Biochemist: What is the starting design, and how does it sit? The target is thioredoxin TrxC from Paracoccaceae, possibly just one domain of it, and the binder is a 70-residue minibinder.

Target: MAEGLKLTCLECGQVNRVPADRLGSGPICGVCGATLADGRVREVDLAMLEKAARTDALPLVVDFWAPWCGPCRMMAPQYSEAAKALKGAARLVKLNTEEHPEAGSRYGIRGIPMLAAYRGGREAARQAGAMPAAGIVDWVRRAV

Starting binder: GLIERVRRFMREAAAYFEEHGLNMEALREMLGAFRRLVRELERGQTPELIERAEMAMILARGMMERLAAQ

Predicted complex (target, then binder):
């Protein structure tokens, strides 16, 4: 662990290296000061999703959603609760497919909400449909 | 064209929700977004707007099919 765990700053894109024993200490980005792993869901664009999924040492989970999607909106607080429960184990982000329709083609998304989990630069699993927080947590822990 | 395809999708979605007893509030929210999309398309069809419309119909269909299967 001489170099620490790579984490892409979800605000500015800077790759940071964080010692594993410091993940619970509120690490911040060395360039912009944003927190790196605080259990809060961040909205990302496609470029950020791709970079973080490829680069990060912690698993990354993305919720593909849209404002018009009722089940997506109902799942949002559950997804936030899951993010808090998974603090330190995975980072949970969301991507608005209305703002970024090219993500649907890029990731083969044919329905929303869709969750995808990334580990080691690869997609480890995906799951269609809304889930309660406990279901999301269990699913992530099995996938990564 | 695309506007007619979007309007046809909206009618098909409404019929699908009724046929499967799906939540009408969810239909209203979805149709609101598609109505706004049609208005934007009527003002001009940029490549970005076309892609947004095509993808929205794909994603909405998948959402509806999953809801009906529950």
């Amino acid at each position: 662990m001489a170099e620490g765990l790579k984490l892409t700053c979800l605000e500015c894109g800077q790759v940071n290296r964080v010692p594993a024993d410091r993940l619970g200490s509120g690490p911040i980005c060395g360039v912009c000061g944003a927190t790196l792993a605080d259990g809060r869901v961040r909205e990302v664009d496609l470029a950020m999703l791709e970079k973080a999924a490829r680069t990060d040492a912690l698993p990354l989970v993305v919720d593909f959603w849209a404002p018009w999607c009722g089940p997506c909106r109902m799942m949002a607080p559950q997804y936030s609760e899951a993010a808090k429960a998974l603090k330190g184990a995975a980072r949970l982000v969301k991507l608005n497919t209305e703002e970024h329709p090219e993500a649907g083609s890029r990731y083969g998304i044919r329905g929303i909400p869709m969750l995808a989990a990334y580990r080691g630069g690869r997609e480890a699993a995906r799951q269609a449909g809304a889930m309660p927080a406990a279901g999301i947590v269990d699913w992530v822990r099995r996938a990564v | 064209g695309l506007i007619e395809r979007v309007r046809r999708f909206m009618r098909e979605a409404a019929a699908y929700f009724e046929e499967h007893g799906l939540n009408m509030e969810a239909l209203r929210e979805m149709l609101g977004a598609f109505r706004r999309l049609v208005r934007e398309l009527e003002r001009g069809q940029t490549p970005e707007l076309i892609e947004r419309a095509e993808m929205a119909m794909i994603l909405a269909r998948g959402m509806m099919e999953r809801l009906a299967a529950q």

Structural biologist: Every structure and outcome here is a computer prediction, with no experiment to confirm it. The binder's third helix makes most of the contacts. Its Leu59 nestles among the target's Trp68, Thr97 and the loop from Ile109 to Ile112, while its Met63 lies against Trp68, Cys69 and Pro71. Met30 and Ala33, from the second helix, also meet that tryptophan.

Biochemist: What does M55Q do in the binder's third helix?

Structural biologist: It brings a large predicted loss. Met55 rests against the target's Pro101, Gly104 and Ser105, whereas glutamine only grazes them. The two are similar in length, so this patch probably prefers a nonpolar side chain to an amide.

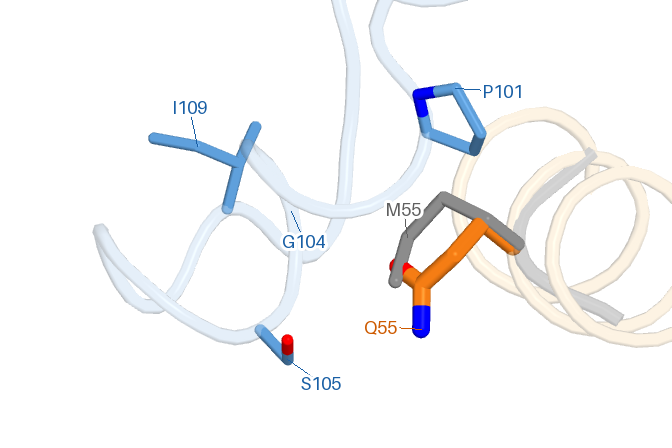
M55Q beside the target's Pro101, Gly104 and Ser105, with the old side chain gray, the new one orange and target residues blue. Only one of the repeated predictions is pictured each time, with dashes for its possible hydrogen bonds; the text follows the consensus of the predictions, so the two can differ.

Biochemist: And M63S, further along that helix?

Structural biologist: Computed binding drops sharply. Methionine spans the target's Trp68, Cys69 and Pro71, but with serine the model cannot place the binder reliably. A short, polar side chain presumably leaves that hydrophobic surface uncovered.

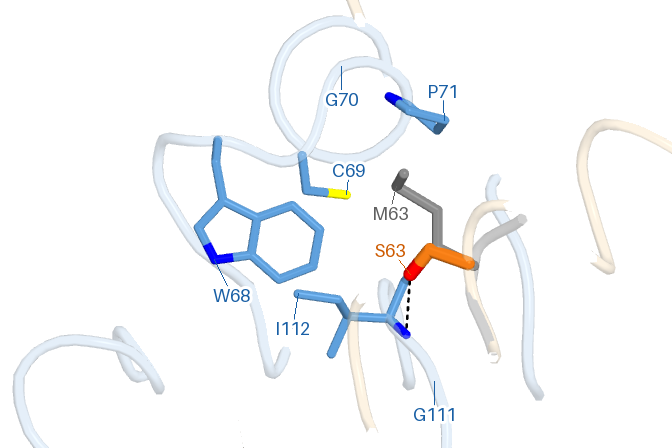
M63S near the target's Trp68, Cys69 and Pro71.

Biochemist: How does L59I fare?

Structural biologist: That candidate is far less likely to bind, by the model. Leucine fits between the target's Trp68, Thr97 and the Ile109 loop, while isoleucine yields no trustworthy arrangement. Both are equally large and greasy, so shape seems to matter: isoleucine branches closer to the backbone.

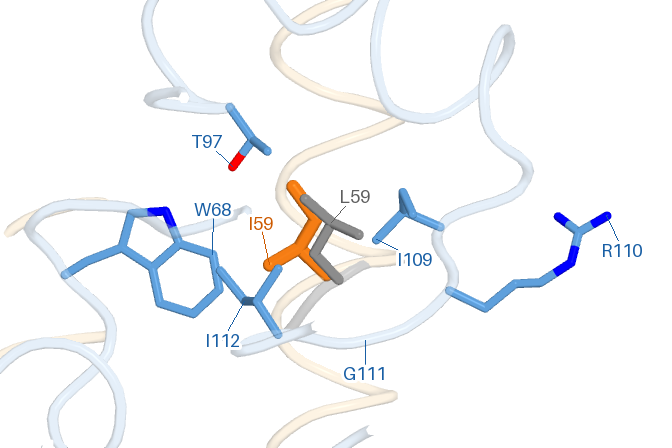
L59I laid onto the earlier design's pose, among the target's Trp68, Thr97, Ile109 and Ile112.

Biochemist: What about R66N, toward the end of the helix?

Structural biologist: Predicted binding is stronger, and this candidate replaces the start as the reference, the design that further mutations build on and are compared with. Arg66 leans on the target's Ala128 and Gly129, which asparagine hardly reaches. The contacts don't explain the gain, though burying a charge there may be costly.

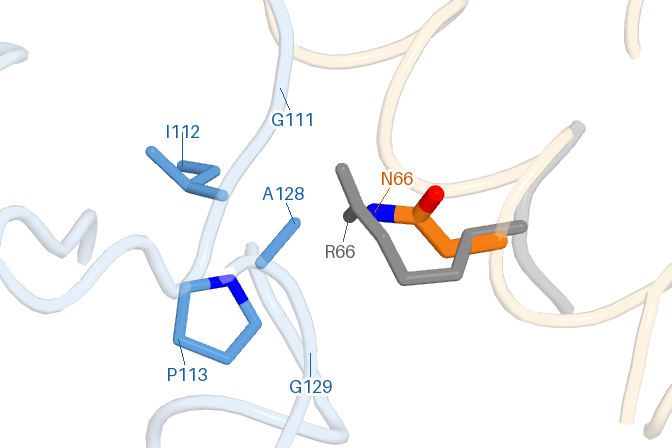
R66N near the target's Ala128 and Gly129.

Biochemist: What comes of R52Y, early in the same helix?

Structural biologist: A predicted loss, so the reference stands. In that design Arg52 touches the target's Pro101. Tyrosine keeps this contact, lies against Glu98, and hydrogen bonds to both Glu98 and Trp68. Nothing there accounts for the loss, and extra contacts evidently need not help.

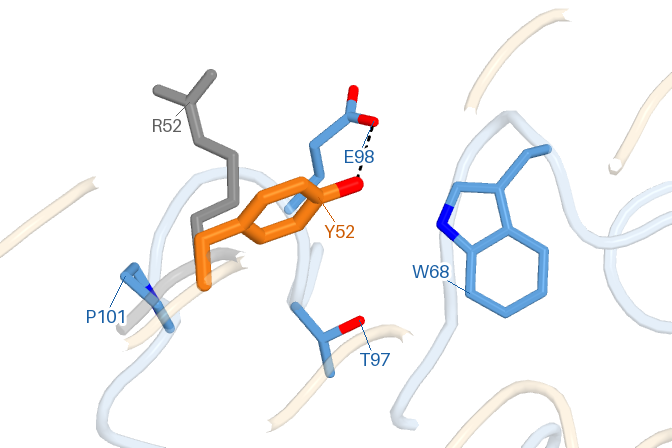
R52Y with the target's Trp68, Glu98 and Pro101.

Biochemist: And L59Y?

Structural biologist: Computed binding goes down. Tyrosine keeps several of leucine's neighbours and hydrogen bonds to the target's backbone at Pro101 and Gly104. However, it gives up Arg110 and Gly111, and the binder's Met55 loses touch with Ser105. The longer ring probably fits this hollow less well.

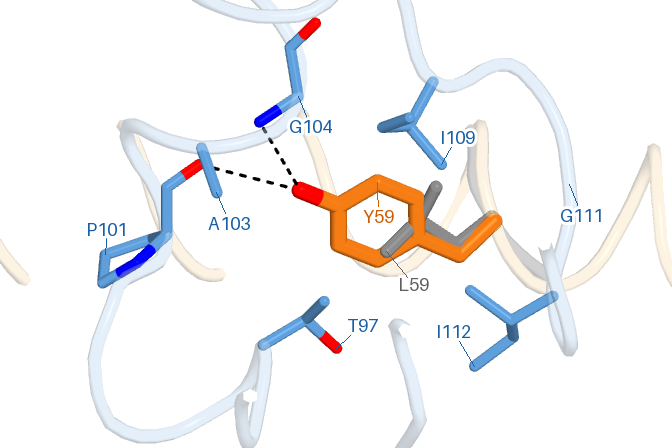
L59Y among the target's Thr97, Pro101, Gly104, Ile109 and Ile112.

Biochemist: What happens with E51Y, also in the third helix?

Structural biologist: Predicted binding is much weaker. Glu51 sits against the target's Pro101 and Glu102, close to the latter's like charge. Tyrosine would remove that repulsion, yet the model finds no dependable placement for this candidate, leaving no contacts to explain why.

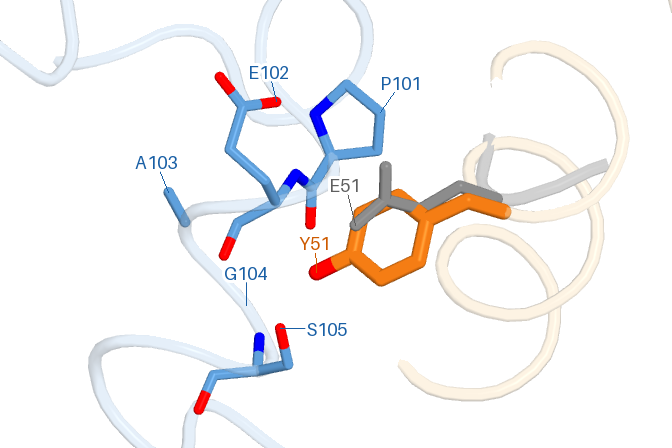
E51Y laid onto the earlier design's pose, near the target's Pro101, Glu102 and Ser105.

Biochemist: How about A56R, in the middle of that helix?

Structural biologist: It is a predicted gain, and joins R66N in the reference. Alanine scarcely reaches the target's Trp68, whereas arginine lies along it and forms a salt bridge with Glu98. The binder's Arg52 also gains a hydrogen bond to the Glu98 backbone. A longer side chain covering the tryptophan is a plausible cause, but this candidate cannot separate these effects.

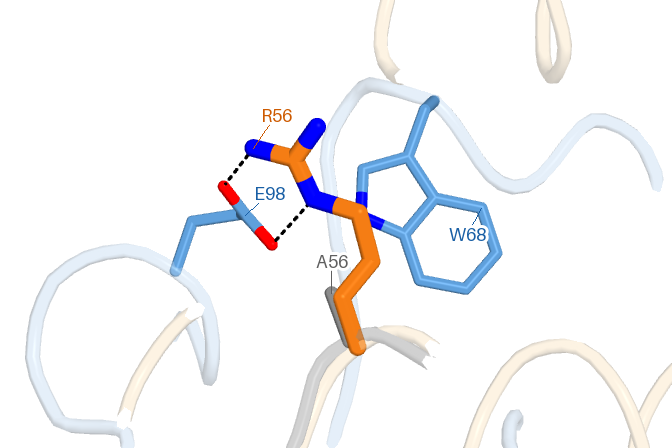
A56R beside the target's Trp68 and Glu98.

Biochemist: What does A26Y do in the second helix?

Structural biologist: The binder becomes more likely to bind, by the model, so this mutation is carried forward too. Ala26 has no consistent contact with the target, while tyrosine reaches Gly70, Pro71 and Met74. An aromatic ring suits proline and methionine, and probably extends the buried nonpolar surface.

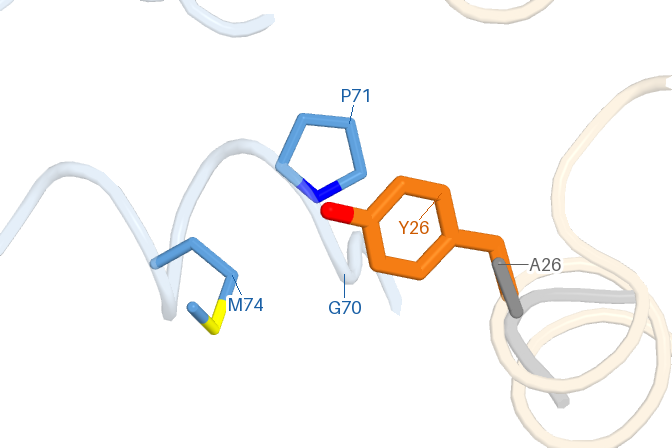
A26Y with the target's Gly70, Pro71 and Met74.

Biochemist: And E29T, one turn along?

Structural biologist: Computed binding holds about level, and the reference stays. Glu29 forms a salt bridge with the target's Arg73, which threonine trades for contact with Trp68. Either the two balance or neither contributes much.

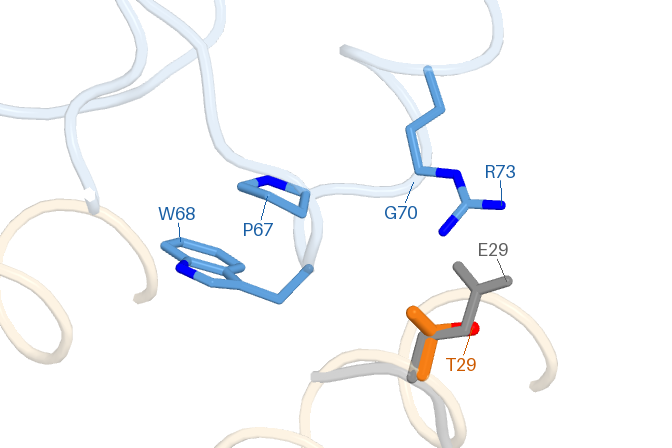
E29T near the target's Trp68 and Arg73.

Biochemist: What does E51Y do in the present reference?

Structural biologist: Predicted binding is essentially unchanged, so it is not kept. Tyrosine retains glutamate's contacts with the target's Pro101 and Glu102 and adds a hydrogen bond to Ser105, while the binder's Met55 slips off Pro101. This same mutation was a large predicted loss before A56R and A26Y, so perhaps the broader interface now accommodates it.

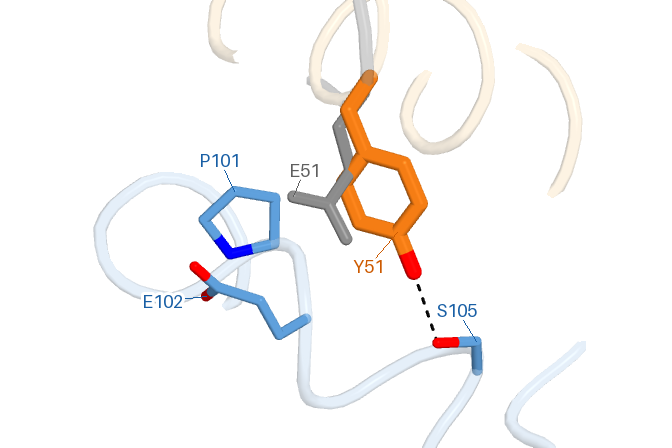
E51Y with the target's Pro101, Glu102 and Ser105.

Biochemist: How does E29Q compare?

Structural biologist: It gives no real predicted gain or loss, and Glu29 remains. Glutamine forfeits the salt bridge to the target's Arg73 and merely brushes Trp68 and Gly70. With little replacing it, that bridge appears dispensable.

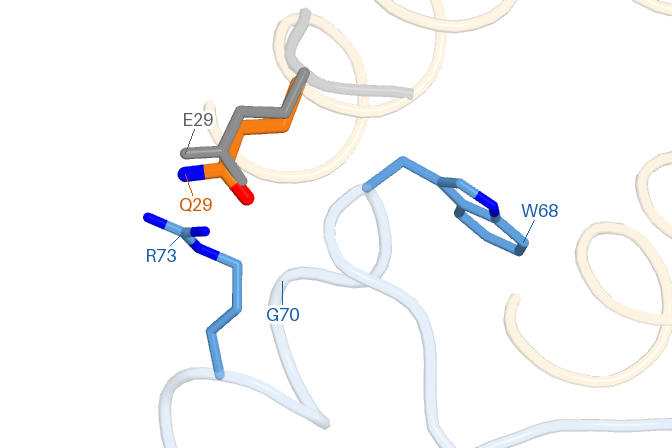
E29Q near the target's Trp68, Gly70 and Arg73.

Biochemist: What about E51M?

Structural biologist: By the model, it is about as likely to bind as the reference, which stands. Methionine meets the target's Pro101 and Glu102 as glutamate does, but without the charge. The repulsion therefore seems to cost little.

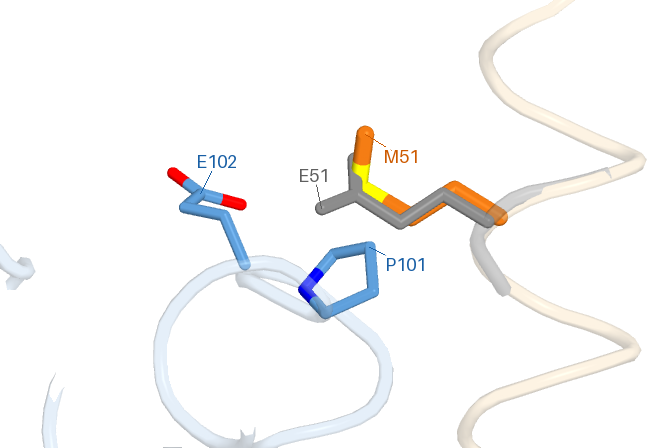
E51M beside the target's Pro101 and Glu102.

Biochemist: And R56Q?

Structural biologist: Computed binding hardly moves, and arginine is retained. Glutamine still lies against the target's Trp68, but the salt bridge to Glu98 disappears, along with the hydrogen bond from the binder's Arg52. This suggests that covering the tryptophan matters more than pairing the charges.

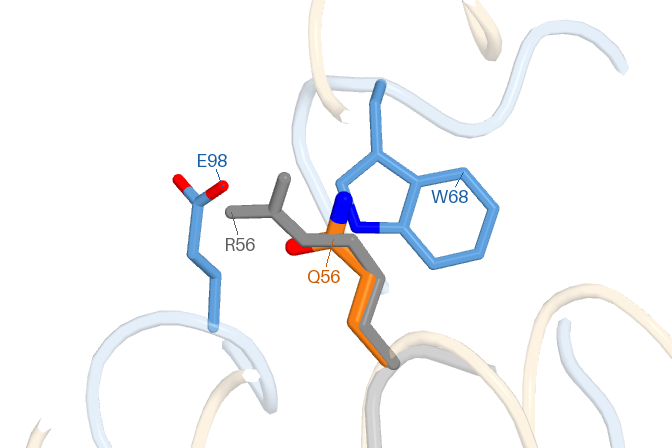
R56Q with the target's Trp68 and Glu98.

Biochemist: What is the effect of R52A?

Structural biologist: Predicted binding stays much the same, so the reference does too. Arginine's contact with the target's Glu98, including the backbone hydrogen bond, gives way to alanine touching Pro101. The binder's Glu51 also loses its Pro101 contact and its closeness to the charge of Glu102. Arginine looks optional here, so tyrosine's earlier loss may reflect its rigid bulk.

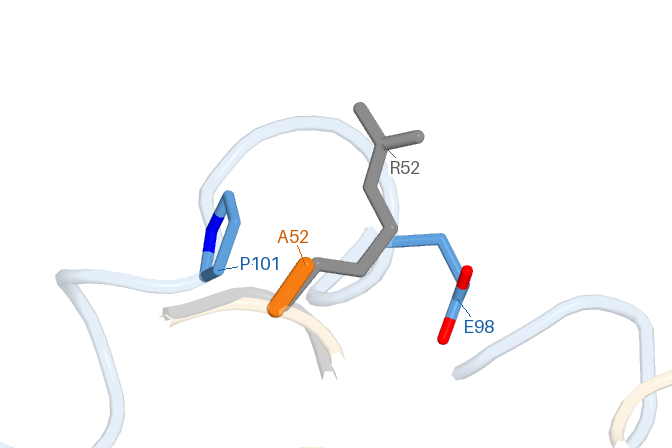
R52A near the target's Glu98 and Pro101.

Biochemist: How does M30D do, in the second helix?

Structural biologist: It is less likely to bind, by the model, and is dropped. Met30 presses against the target's Trp68, which aspartate only skims. A short, charged side chain is probably a poor partner for the indole ring.

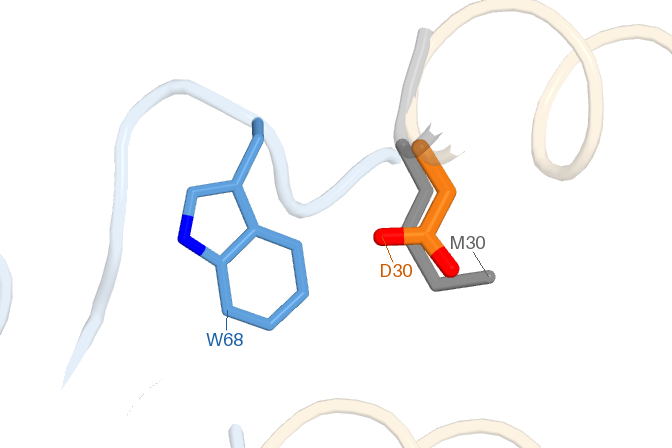
M30D beside the target's Trp68.

Biochemist: And E51D?

Structural biologist: There is no appreciable predicted change, and Glu51 stays. The shorter aspartate withdraws from the target's Glu102 and keeps only a faint contact with Pro101. In this reference, the position seems to contribute little.

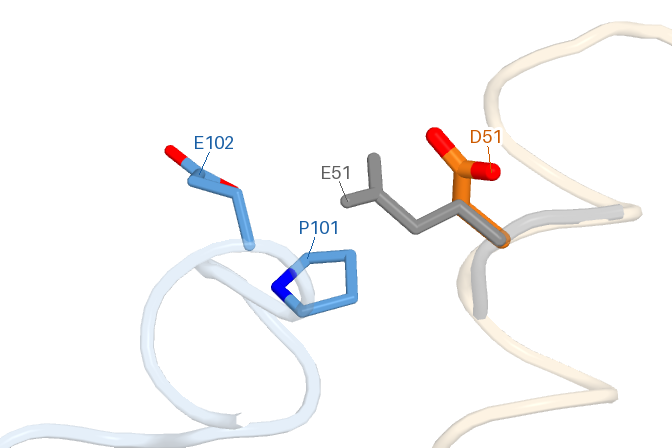
E51D near the target's Pro101 and Glu102.

Biochemist: What does Y26W give?

Structural biologist: Computed binding is about equal, so tyrosine is kept. Tryptophan covers the same target residues, Gly70, Pro71 and Met74. Either aromatic ring appears sufficient, with no benefit from the larger one.

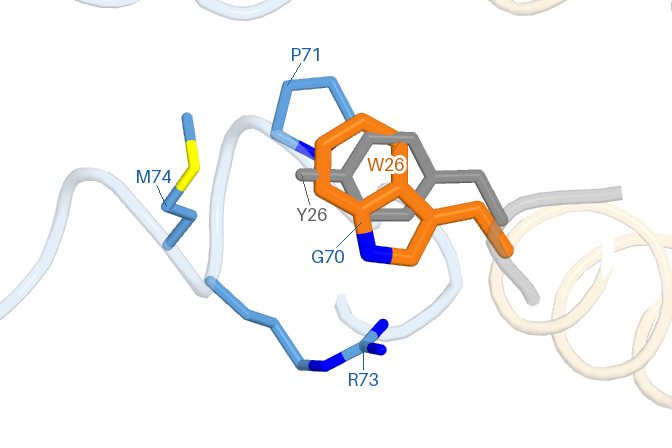
Y26W with the target's Gly70, Pro71 and Met74.

Biochemist: Which design comes out best overall?

Structural biologist: The one carrying A26Y/A56R/R66N. Its predicted binding is far stronger than that of the start, and the model is confident of its interface.

Final binder: GLIERVRRFMREAAAYFEEHGLNMEYLREMLGAFRRLVRELERGQTPELIERAEMRMILARGMMENLAAQ

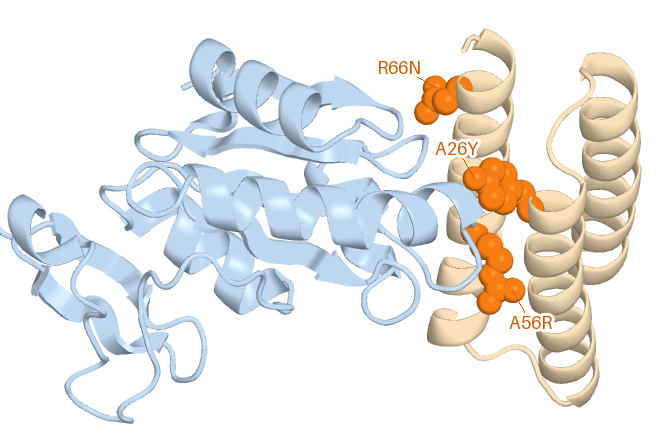
The whole final complex, with the target pale blue, the binder pale orange and side chains that differ from the start as orange spheres.

Biochemist: So what does this target want from a binder?

Structural biologist: The predictions favor close, mostly nonpolar cover around the target's Trp68 and the neighbouring loop. On the binder, that means leucine at 59, methionines at 30 and 63, and a side chain at 56 long enough to lie along the tryptophan, such as arginine or glutamine. They also favor methionine at 55 against the target's Pro101 and Gly104, an aromatic ring at 26 over Gly70, Pro71 and Met74, and asparagine over arginine at 66.

The salt bridges appear individually expendable, and binder positions 29 and 51 are tolerant in the final design, although tyrosine at 51 is a large predicted loss in an earlier one. The predictions argue against glutamine at 55, serine at 63 and aspartate at 30, where each replaces a methionine, against isoleucine or tyrosine at 59, and against tyrosine at 52, despite the hydrogen bonds those tyrosines add.